# Nanobody substitutions against a putative RING-finger domain protein from Aspergillus fumigatus

Target sequence: MFTATPKRRLEHLDEAAPVKSLQQWQASWCSEESPLLSKDDPLTCTICLEEVLTPQPVHCLGCRHVLHCWCLEKWFLRFHNTCPVCHRTICSDETVDIV

Starting nanobody (VHH), numbered sequentially like the target: EVQLVESGGGLVQPGGSLRLSCAASGRTDDLYFMAWFRQAPGQEREFVAGIYEIGGFTLYADSVRGRFTNSRDNSKNTLYLQMNSLRAEDTAVYYCAAAEFGGFDNPDRPESYDYWGQGTLVTVSS

Co-folded model of the target and the binder:
Amino acid sequence: MFTATPKRRLEHLDEAAPVKSLQQWQASWCSEESPLLSKDDPLTCTICLEEVLTPQPVHCLGCRHVLHCWCLEKWFLRFHNTCPVCHRTICSDETVDIV
Amino acid sequence: EVQLVESGGGLVQPGGSLRLSCAASGRTDDLYFMAWFRQAPGQEREFVAGIYEIGGFTLYADSVRGRFTNSRDNSKNTLYLQMNSLRAEDTAVYYCAAAEFGGFDNPDRPESYDYWGQGTLVTVSS
């Protein structure tokens, strides 16, 4: 059922991939023993082609691709449900609103 | 359409505190992001702090991080900026701004925002 307002769609995105600063999210990678590539390498948002700075908000995607919060949200509001980089589904079918 | 009205500005000594309020009225359910900007004489408007309606994530300019706290009371459609440890360089006209869903871009850009208040003057001086 297509009942999603922009607000409702973004609520689903936030449930699937919560927002944190890039700094906060990268810190959780270290504590989870993730293979860090390099903390010196700039991370570039593939949507706008500009660097994602450490205090800036990002959605914590399961695939760990980094995009500006506002860039990913514009992408998502265009009725996409996938990471723009790897095309993995962001909001699973298991989160379908029954109500 | 949304209307934003700031209040709480005034004269304060260095090290002091002020709390700014921004009351939003009108069609506020479409708001996505609310922020404070400031403009000192002869300068461009500068992002200070912002908050997402969904999730409540707050972000701050480096110059105010740790001193200013942004918060929102959704029941009153009011955005607050608690300013502590004020310094002379915080002197500026402070503006409330709001953006709707879909048009928002970089929060640092004034062009990302659809609605602006009239501003409230904060002066930090001995």
């Amino acid at each position: 059922m297509f009942t999603a307002t922009p607000k409702r769609r973004l609520e689903h995105l936030d449930e699937a991939a919560p927002v944190k600063s890039l700094q906060q999210w990268q810190a959780s990678w270290c504590s989870e023993e993730s293979p860090l590539l390099s903390k010196d390498d700039p991370l570039t948002c593939t949507i706008c082609l500009e660097e994602v700075l450490t205090p800036q908000p990002v959605h914590c995607l399961g695939c760990r691709h980094v995009l500006h919060c506002w860039c990913l949200e514009k992408w998502f509001l265009r009725f996409h449900n996938t990471c723009p980089v790897c095309h993995r589904t962001i909001c699973s079918d298991e989160t379908v609103d029954i109500v | 359409e949304v209307q934003l009205v700031e209040s709480g500005g005034g004269l304060v000594q260095p090290g002091g505190s002020l709390r700014l309020s921004c009351a939003a009225s009108g069609r506020t359910d479409d708001l996505y992001f609310m922020a404070w900007f400031r403009q000192a004489p002869g300068q461009e408007r500068e992002f200070v702090a912002g908050i997402y309606e969904i999730g409540g994530f707050t972000l701050y300019a480096d110059s105010v991080r740790g001193r200013f706290t942004n918060s929102r009371d959704n029941s009153k459609n009011t955005l607050y900026l608690q300013m502590n440890s004020l310094r002379a360089e915080d002197t500026a006209v402070y503006y409330c701004a709001a953006a709707e869903f879909g048009g928002f871009d970089n929060p640092d850009r004034p062009e990302s925002y659809d609605y602006w208040g009239q501003g409230t003057l904060v002066t930090v001086s001995s």

All structures and outcomes here are computed predictions, and none has been checked by experiment.

## 1. D114S

Swapped into the starting design, the D114S change does not appreciably alter predicted binding to the target. The binder's Asp114 lies in CDR3 but has no lasting contact with the target, and neither does the serine that replaces it. Removing a negative charge away from the interface appears to matter little. The starting design remains the incumbent, meaning the best design so far.

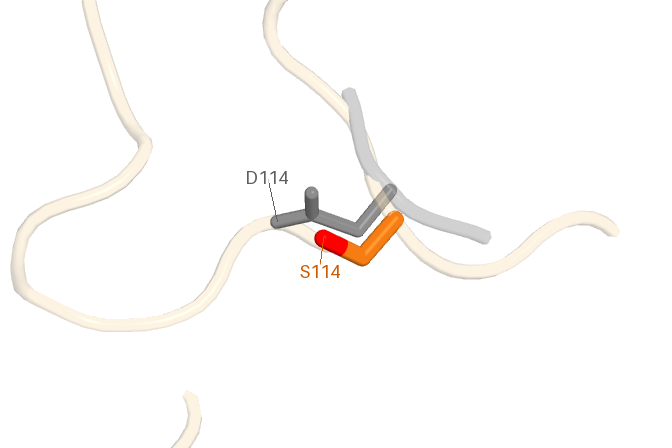
D114S with the old side chain in gray and the new one in orange; target residues would be blue, but none is near enough to draw. Each close-up shows one of several predicted models, with close polar atoms joined by dashes; only those that persist from model to model count as bonds in the text.

## 2. D29H

The model suggests that D29H leaves affinity for the target about where it was. Asp29, in the binder's CDR1, only grazes the target's Lys7, and histidine does the same. An aspartate near a lysine can look like a useful charge pair, but this contact is probably too marginal to contribute much. Asp29 stays.

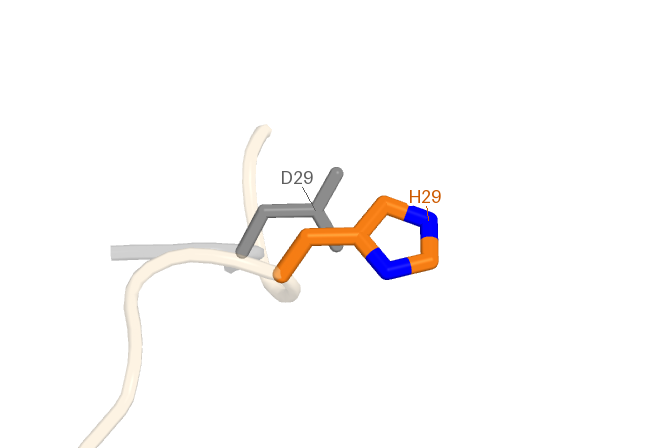
D29H in close-up, with no target residue near enough to be shown.

## 3. F57Y + L59D + F104Y

Here F57Y + L59D + F104Y lowers predicted binding. In CDR2, the binder's Phe57 lies across the target's strand residues Val19, Lys20, Ser21 and Pro57, and tyrosine keeps all of these except Ser21. The binder's Leu59 rests against the same target proline, whereas aspartate only brushes Pro55 and Pro57. In CDR3, position 104 meets the target's Trp70 with either ring.

Trading a leucine for a carboxylate beside a nonpolar proline ring is a plausible cause of the loss. The substitutions arrive together, however, so the blame cannot be assigned, and none is kept.

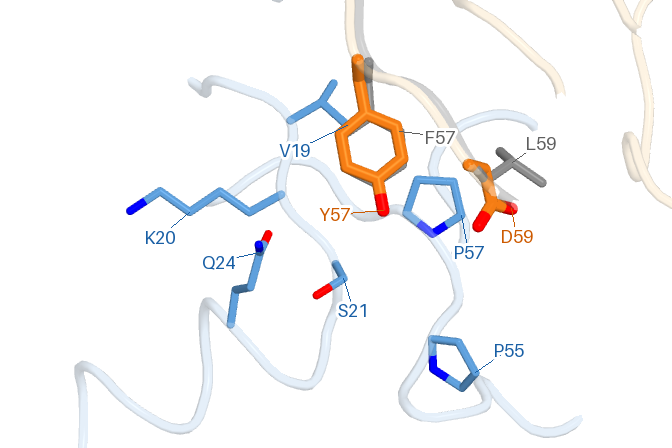
F57Y + L59D beside the target's Val19, Lys20, Ser21, Gln24, Pro55 and Pro57.

## 4. I54V

Bearing the I54V substitution, the binder is predicted to bind the target more strongly. Ile54, in CDR2, sits against the target helix that carries Lys7, Leu10, Glu11 and Asp14. Valine, shorter by a methylene group, gives up Asp14 in this model and keeps the rest. Elsewhere, the backbone of the binder's Phe104 gains a hydrogen bond to the target's Lys74.

Both side chains are beta-branched and hydrophobic, which suits Leu10 and the aliphatic stems of its charged neighbours. The smaller one may let the binder settle more comfortably against the helix. This variant becomes the incumbent.

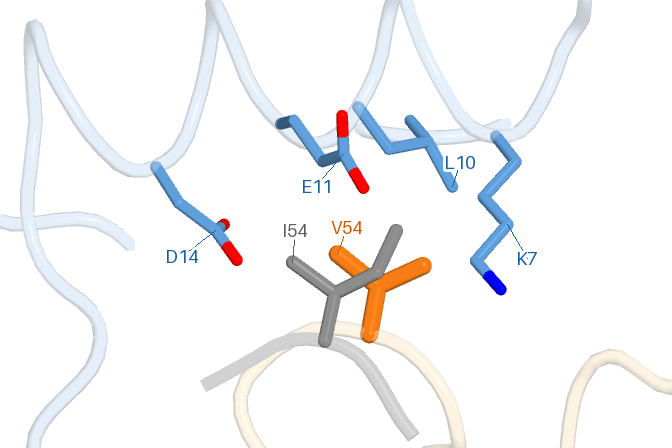
I54V next to the target's Lys7, Leu10, Glu11 and Asp14.

## 5. P107Y

Introduced into the incumbent, the P107Y change impairs predicted binding to the target. The binder's Pro107, in CDR3, leans on the target's Trp70, and so does tyrosine, so the contacts do not explain the drop. Proline sits well against aromatic rings and also restricts the backbone, and losing that restraint may be the cost. Pro107 is retained.

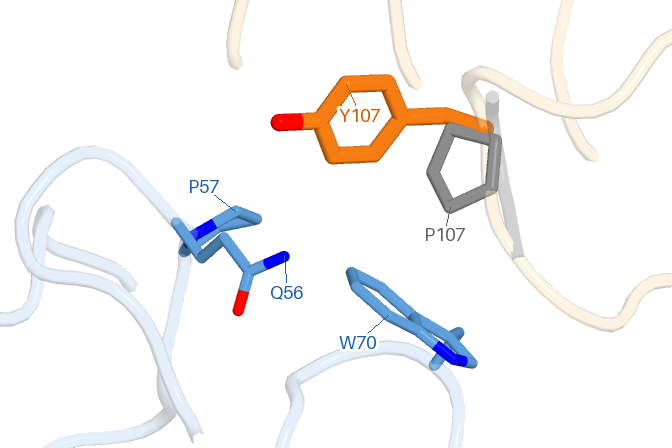
P107Y with the target's Gln56, Pro57 and Trp70.

## 6. E111S

The model suggests that E111S leaves affinity essentially unchanged. Neither glutamate nor serine at this CDR3 position of the binder engages the target in any sustained way. As at position 114, an acidic side chain outside the interface seems dispensable, but removing it brings no gain. The incumbent stands.

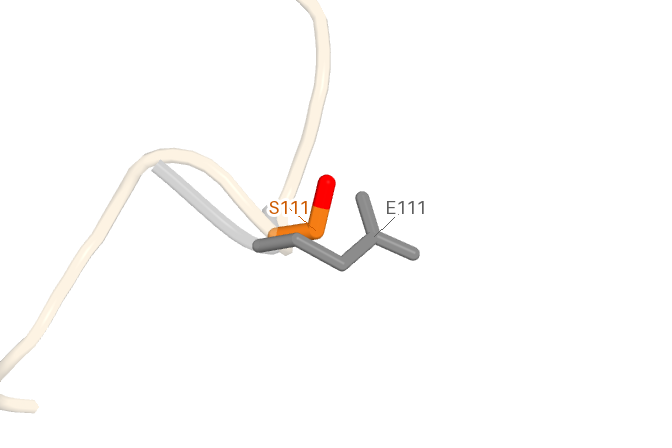
E111S in close-up, with no target residue within drawing range.

## 7. F57V

Here F57V sharply lowers predicted binding. The binder's Phe57 spans the target's Val19, Lys20, Ser21 and Pro57, but with valine in its place the model cannot settle on a reliable complex. There are therefore no new contacts to compare. The likely explanation is that a short, branched side chain cannot cover the surface that a phenyl ring does. The variant is discarded.

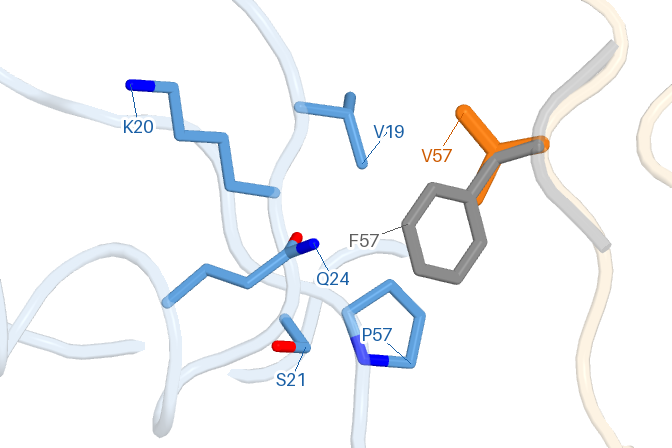
F57V near the target's Val19, Lys20, Ser21, Gln24 and Pro57.

## 8. F57L

Bearing the F57L substitution, the binder is expected to bind the target far less strongly. Leucine is longer than valine and a common stand-in for phenylalanine, yet again no trustworthy binding arrangement emerges. Hydrophobicity alone seems insufficient for the patch around the target's Val19 and Pro57, which probably needs the breadth and flat face of a ring. The binder keeps Phe57.

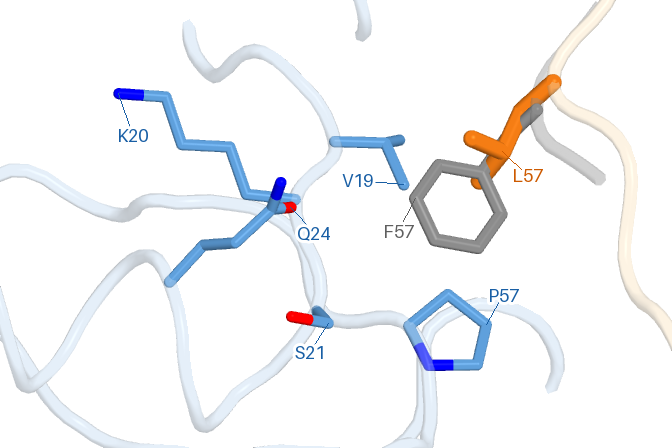
F57L alongside the target's Val19, Lys20, Ser21, Gln24 and Pro57.

## 9. F101W

Swapped into the incumbent, the F101W change weakens predicted binding. The binder's Phe101, in CDR3, nestles against Pro6, Lys7 and Leu10 on the target's N-terminal helix. Tryptophan keeps these partners and also reaches the target's Leu77, so the contacts alone would suggest a gain. The bulkier indole may fit awkwardly or strain the loop. Touching more of the target does not guarantee a better design, and Phe101 stays.

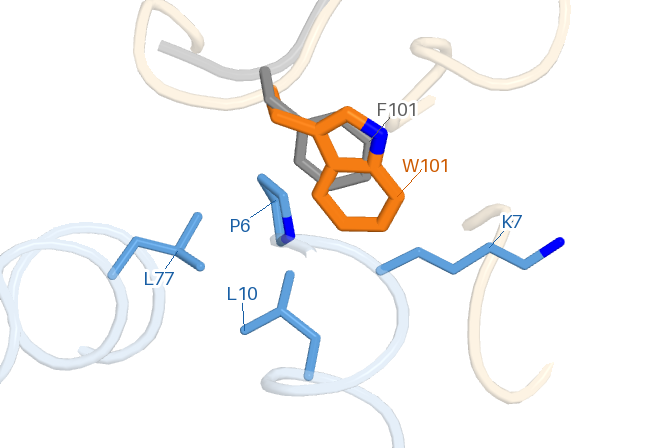
F101W among the target's Pro6, Lys7, Leu10 and Leu77.

## 10. F57R + F104Y + P107L

The model suggests that F57R + F104Y + P107L leaves affinity much lower than before. In the incumbent, Phe57 covers the target's strand patch, Phe104 and Pro107 both touch the target's Trp70, and the Phe104 backbone hydrogen-bonds to the target's Lys74. The variant yields no dependable complex.

A flexible, charged arginine at binder position 57 is the obvious suspect, since valine and leucine there are each enough to cause a similar collapse. Losing Pro107 could add to the damage, and this variant cannot separate the effects. The incumbent is unchanged.

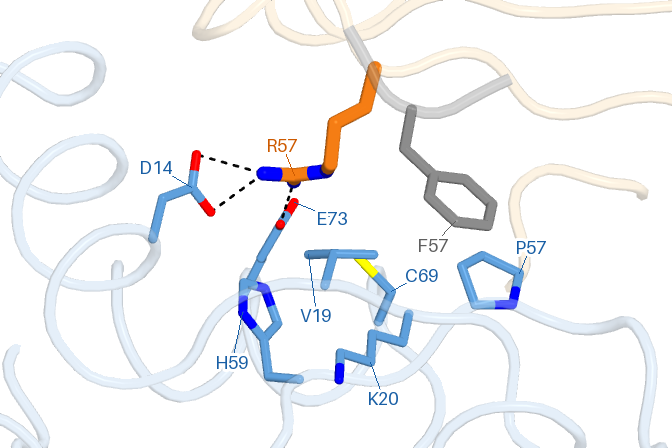
F57R with the target's Asp14, Val19, Lys20, Pro57, His59, Cys69 and Glu73.

## 11. L59P

Here L59P reduces predicted binding. The binder's Leu59 lies against the target's Pro57, and proline in its place loses that contact. The binder's Val54 also comes away from the target's Lys7, while the binder's Asp105 exchanges a backbone hydrogen bond to the target's Trp70 for one through its side chain.

Proline has less reach than leucine and lacks a backbone NH, so it may both uncover a nonpolar spot and distort CDR2. Leu59 is kept.

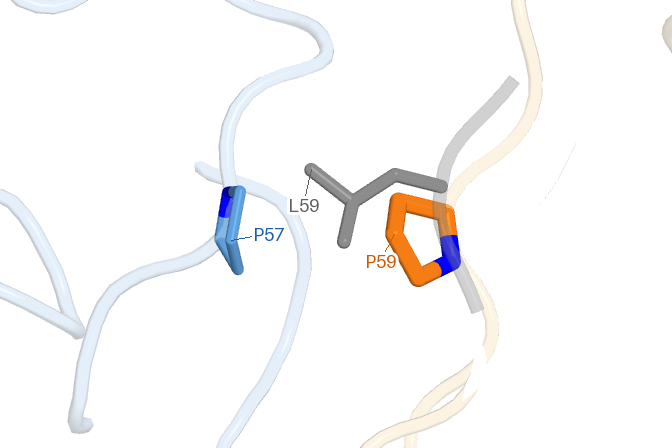
L59P opposite the target's Pro57.

## 12. F101D

Bearing the F101D substitution, the binder is predicted to bind much more weakly. The phenyl ring that meets the target's Pro6, Lys7 and Leu10 is gone, and the model finds no convincing placement for the binder. Aspartate might seem a natural partner for Lys7, but this site probably rewards covering nonpolar surface, which a small carboxylate does poorly. The substitution is dropped.

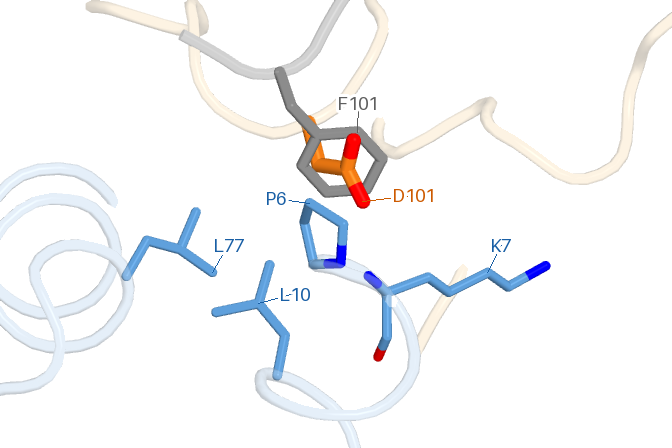
F101D near the target's Pro6, Lys7, Leu10 and Leu77.

## 13. A99V

Placed in the incumbent, the A99V change boosts predicted binding to the target. Neither alanine nor valine at this position near the start of CDR3 holds a contact with the target, so the effect appears indirect. The binder's Phe104, already on the target's Trp70, now also lies against Glu73, Lys74 and Leu77 of the same helix. In exchange, the backbone hydrogen bonds from binder Phe104 to target Lys74 and from binder Asp105 to target Trp70 disappear, as does Val54's contact with the target's Lys7.

Valine may support the loop in a shape that seats the Phe104 ring more fully. This variant, carrying I54V + A99V, becomes the incumbent.

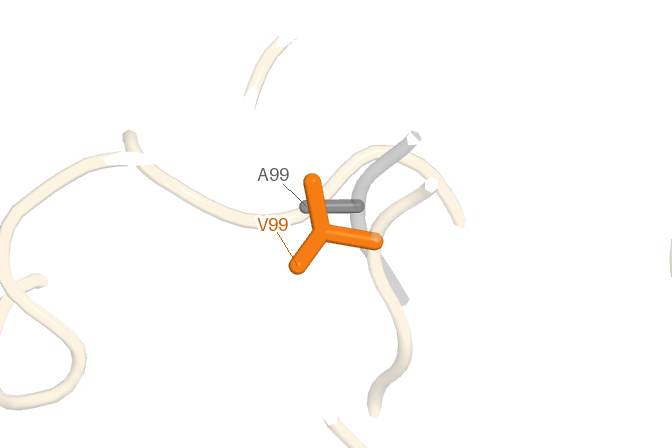
A99V in close-up, with no target residue close enough to appear.

## 14. F57V

The model suggests that F57V, now on the A99V background, leaves affinity far lower than before. This time there is a complex to inspect. Where the binder's Phe57 covers the target's Val19, Lys20, Ser21 and Pro57, valine only skims Val19.

The binder's Tyr52 picks up the target's Val19 and its Asp105 meets the target's Lys74, but Val54 loses the target's Leu10 and Phe104 loses the target's Glu73 and Lys74. These scattered changes suggest that the ring helps position the whole binder. Phe57 stays.

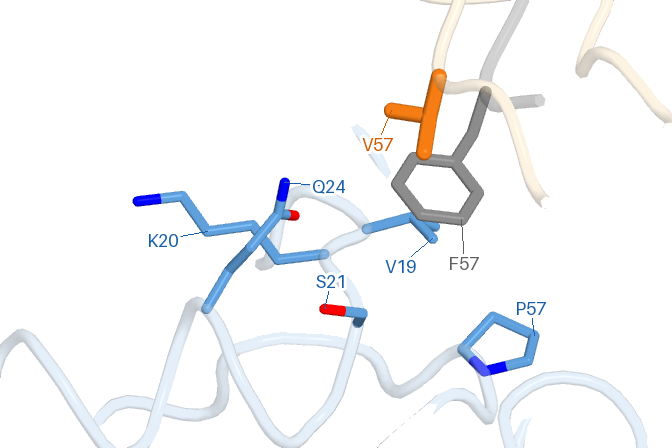
F57V facing the target's Val19, Lys20, Ser21, Gln24 and Pro57.

## 15. T58I + F101Y + G102S

Here T58I + F101Y + G102S raises predicted binding. The binder's Tyr101 meets the target's Pro6, Lys7 and Leu10 just as phenylalanine does. Binder positions 58, in CDR2, and 102, in CDR3, have no persistent target contact before or after, so the contacts leave the gain unexplained.

Tyrosine preserves the six-membered ring, isoleucine favors an extended backbone, and serine is less flexible than glycine. Any of these could matter, but none is tested alone. All are carried into the new incumbent.

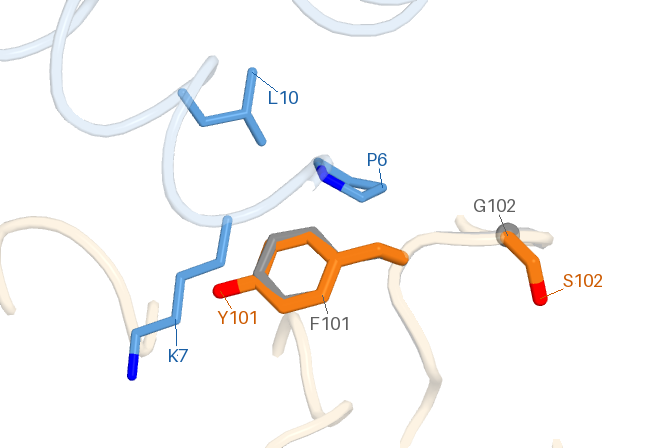
F101Y + G102S beside the target's Pro6, Lys7 and Leu10.

## 16. Y52N

Bearing the Y52N substitution, the binder is expected to bind with roughly unchanged strength. Tyr52, in CDR2, touches the target's Pro57 and Cys69, whereas asparagine hydrogen-bonds to the target's Glu73. Its neighbours shift too: the binder's Glu53 and Val54 reach the target's Lys7, and Val54 leaves the target's Asp14. The binder's Phe57 takes over the target's Cys69 while releasing Lys20 and Ser21. The gains and losses seem to cancel, and the incumbent keeps Tyr52.

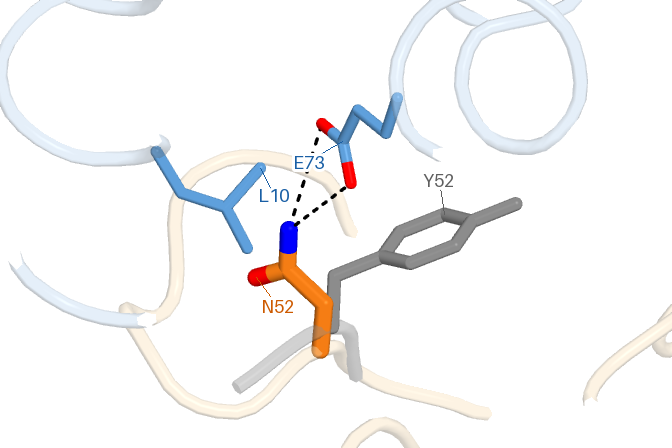
Y52N with the target's Leu10 and Glu73, the previous binder superimposed on the new pose.

## The best design and what the target wants

The best design is variant 15, which carries I54V + T58I + A99V + F101Y + G102S. Its interface is confidently modelled, and it is predicted to bind far better than the starting design.

Final sequence: EVQLVESGGGLVQPGGSLRLSCAASGRTDDLYFMAWFRQAPGQEREFVAGIYEVGGFILYADSVRGRFTNSRDNSKNTLYLQMNSLRAEDTAVYYCAAVEYSGFDNPDRPESYDYWGQGTLVTVSS

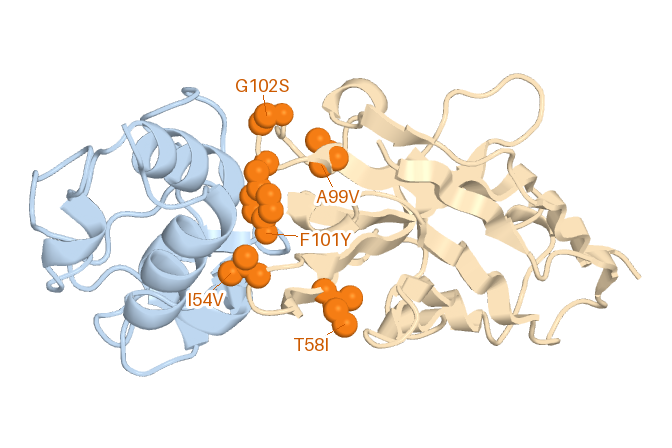
The final complex, with the target in pale blue, the binder in pale orange and the side chains that differ from the start as orange spheres.

The predictions favor a binder that covers the target's strand patch and the helices on either side of the site, mostly with aromatic and aliphatic side chains. On the strand patch, the binder's Phe57 lies over the target's Val19, Lys20, Ser21 and Pro57 and appears to be an anchor. Leu59 adds nonpolar cover on the target's Pro57. Binder position 52 is more forgiving, with tyrosine and asparagine faring similarly through different contacts.

On the N-terminal helix, the predictions favor valine over isoleucine at binder position 54, which in the final model touches the target's Leu10, Glu11 and Asp14. Position 101 suits phenylalanine or tyrosine against the target's Pro6, Lys7 and Leu10. The binder's Tyr32, never varied, touches the target's Leu10 and hydrogen-bonds to its Glu73.

On the helix bearing the target's Trp70, the binder's Phe104, Asn106 and Pro107 gather around the indole, and Asp105 forms a salt bridge with the target's Lys74. Valine at binder position 99 is favored, apparently because it helps Phe104 extend along this helix.

The predictions argue against valine or leucine at binder position 57, proline at 59, tryptophan or aspartate at 101, and tyrosine at 107. The substitutions tried at 29, 111 and 114 change little. Overall, the models favor keeping the well-fitted rings and making modest changes around them.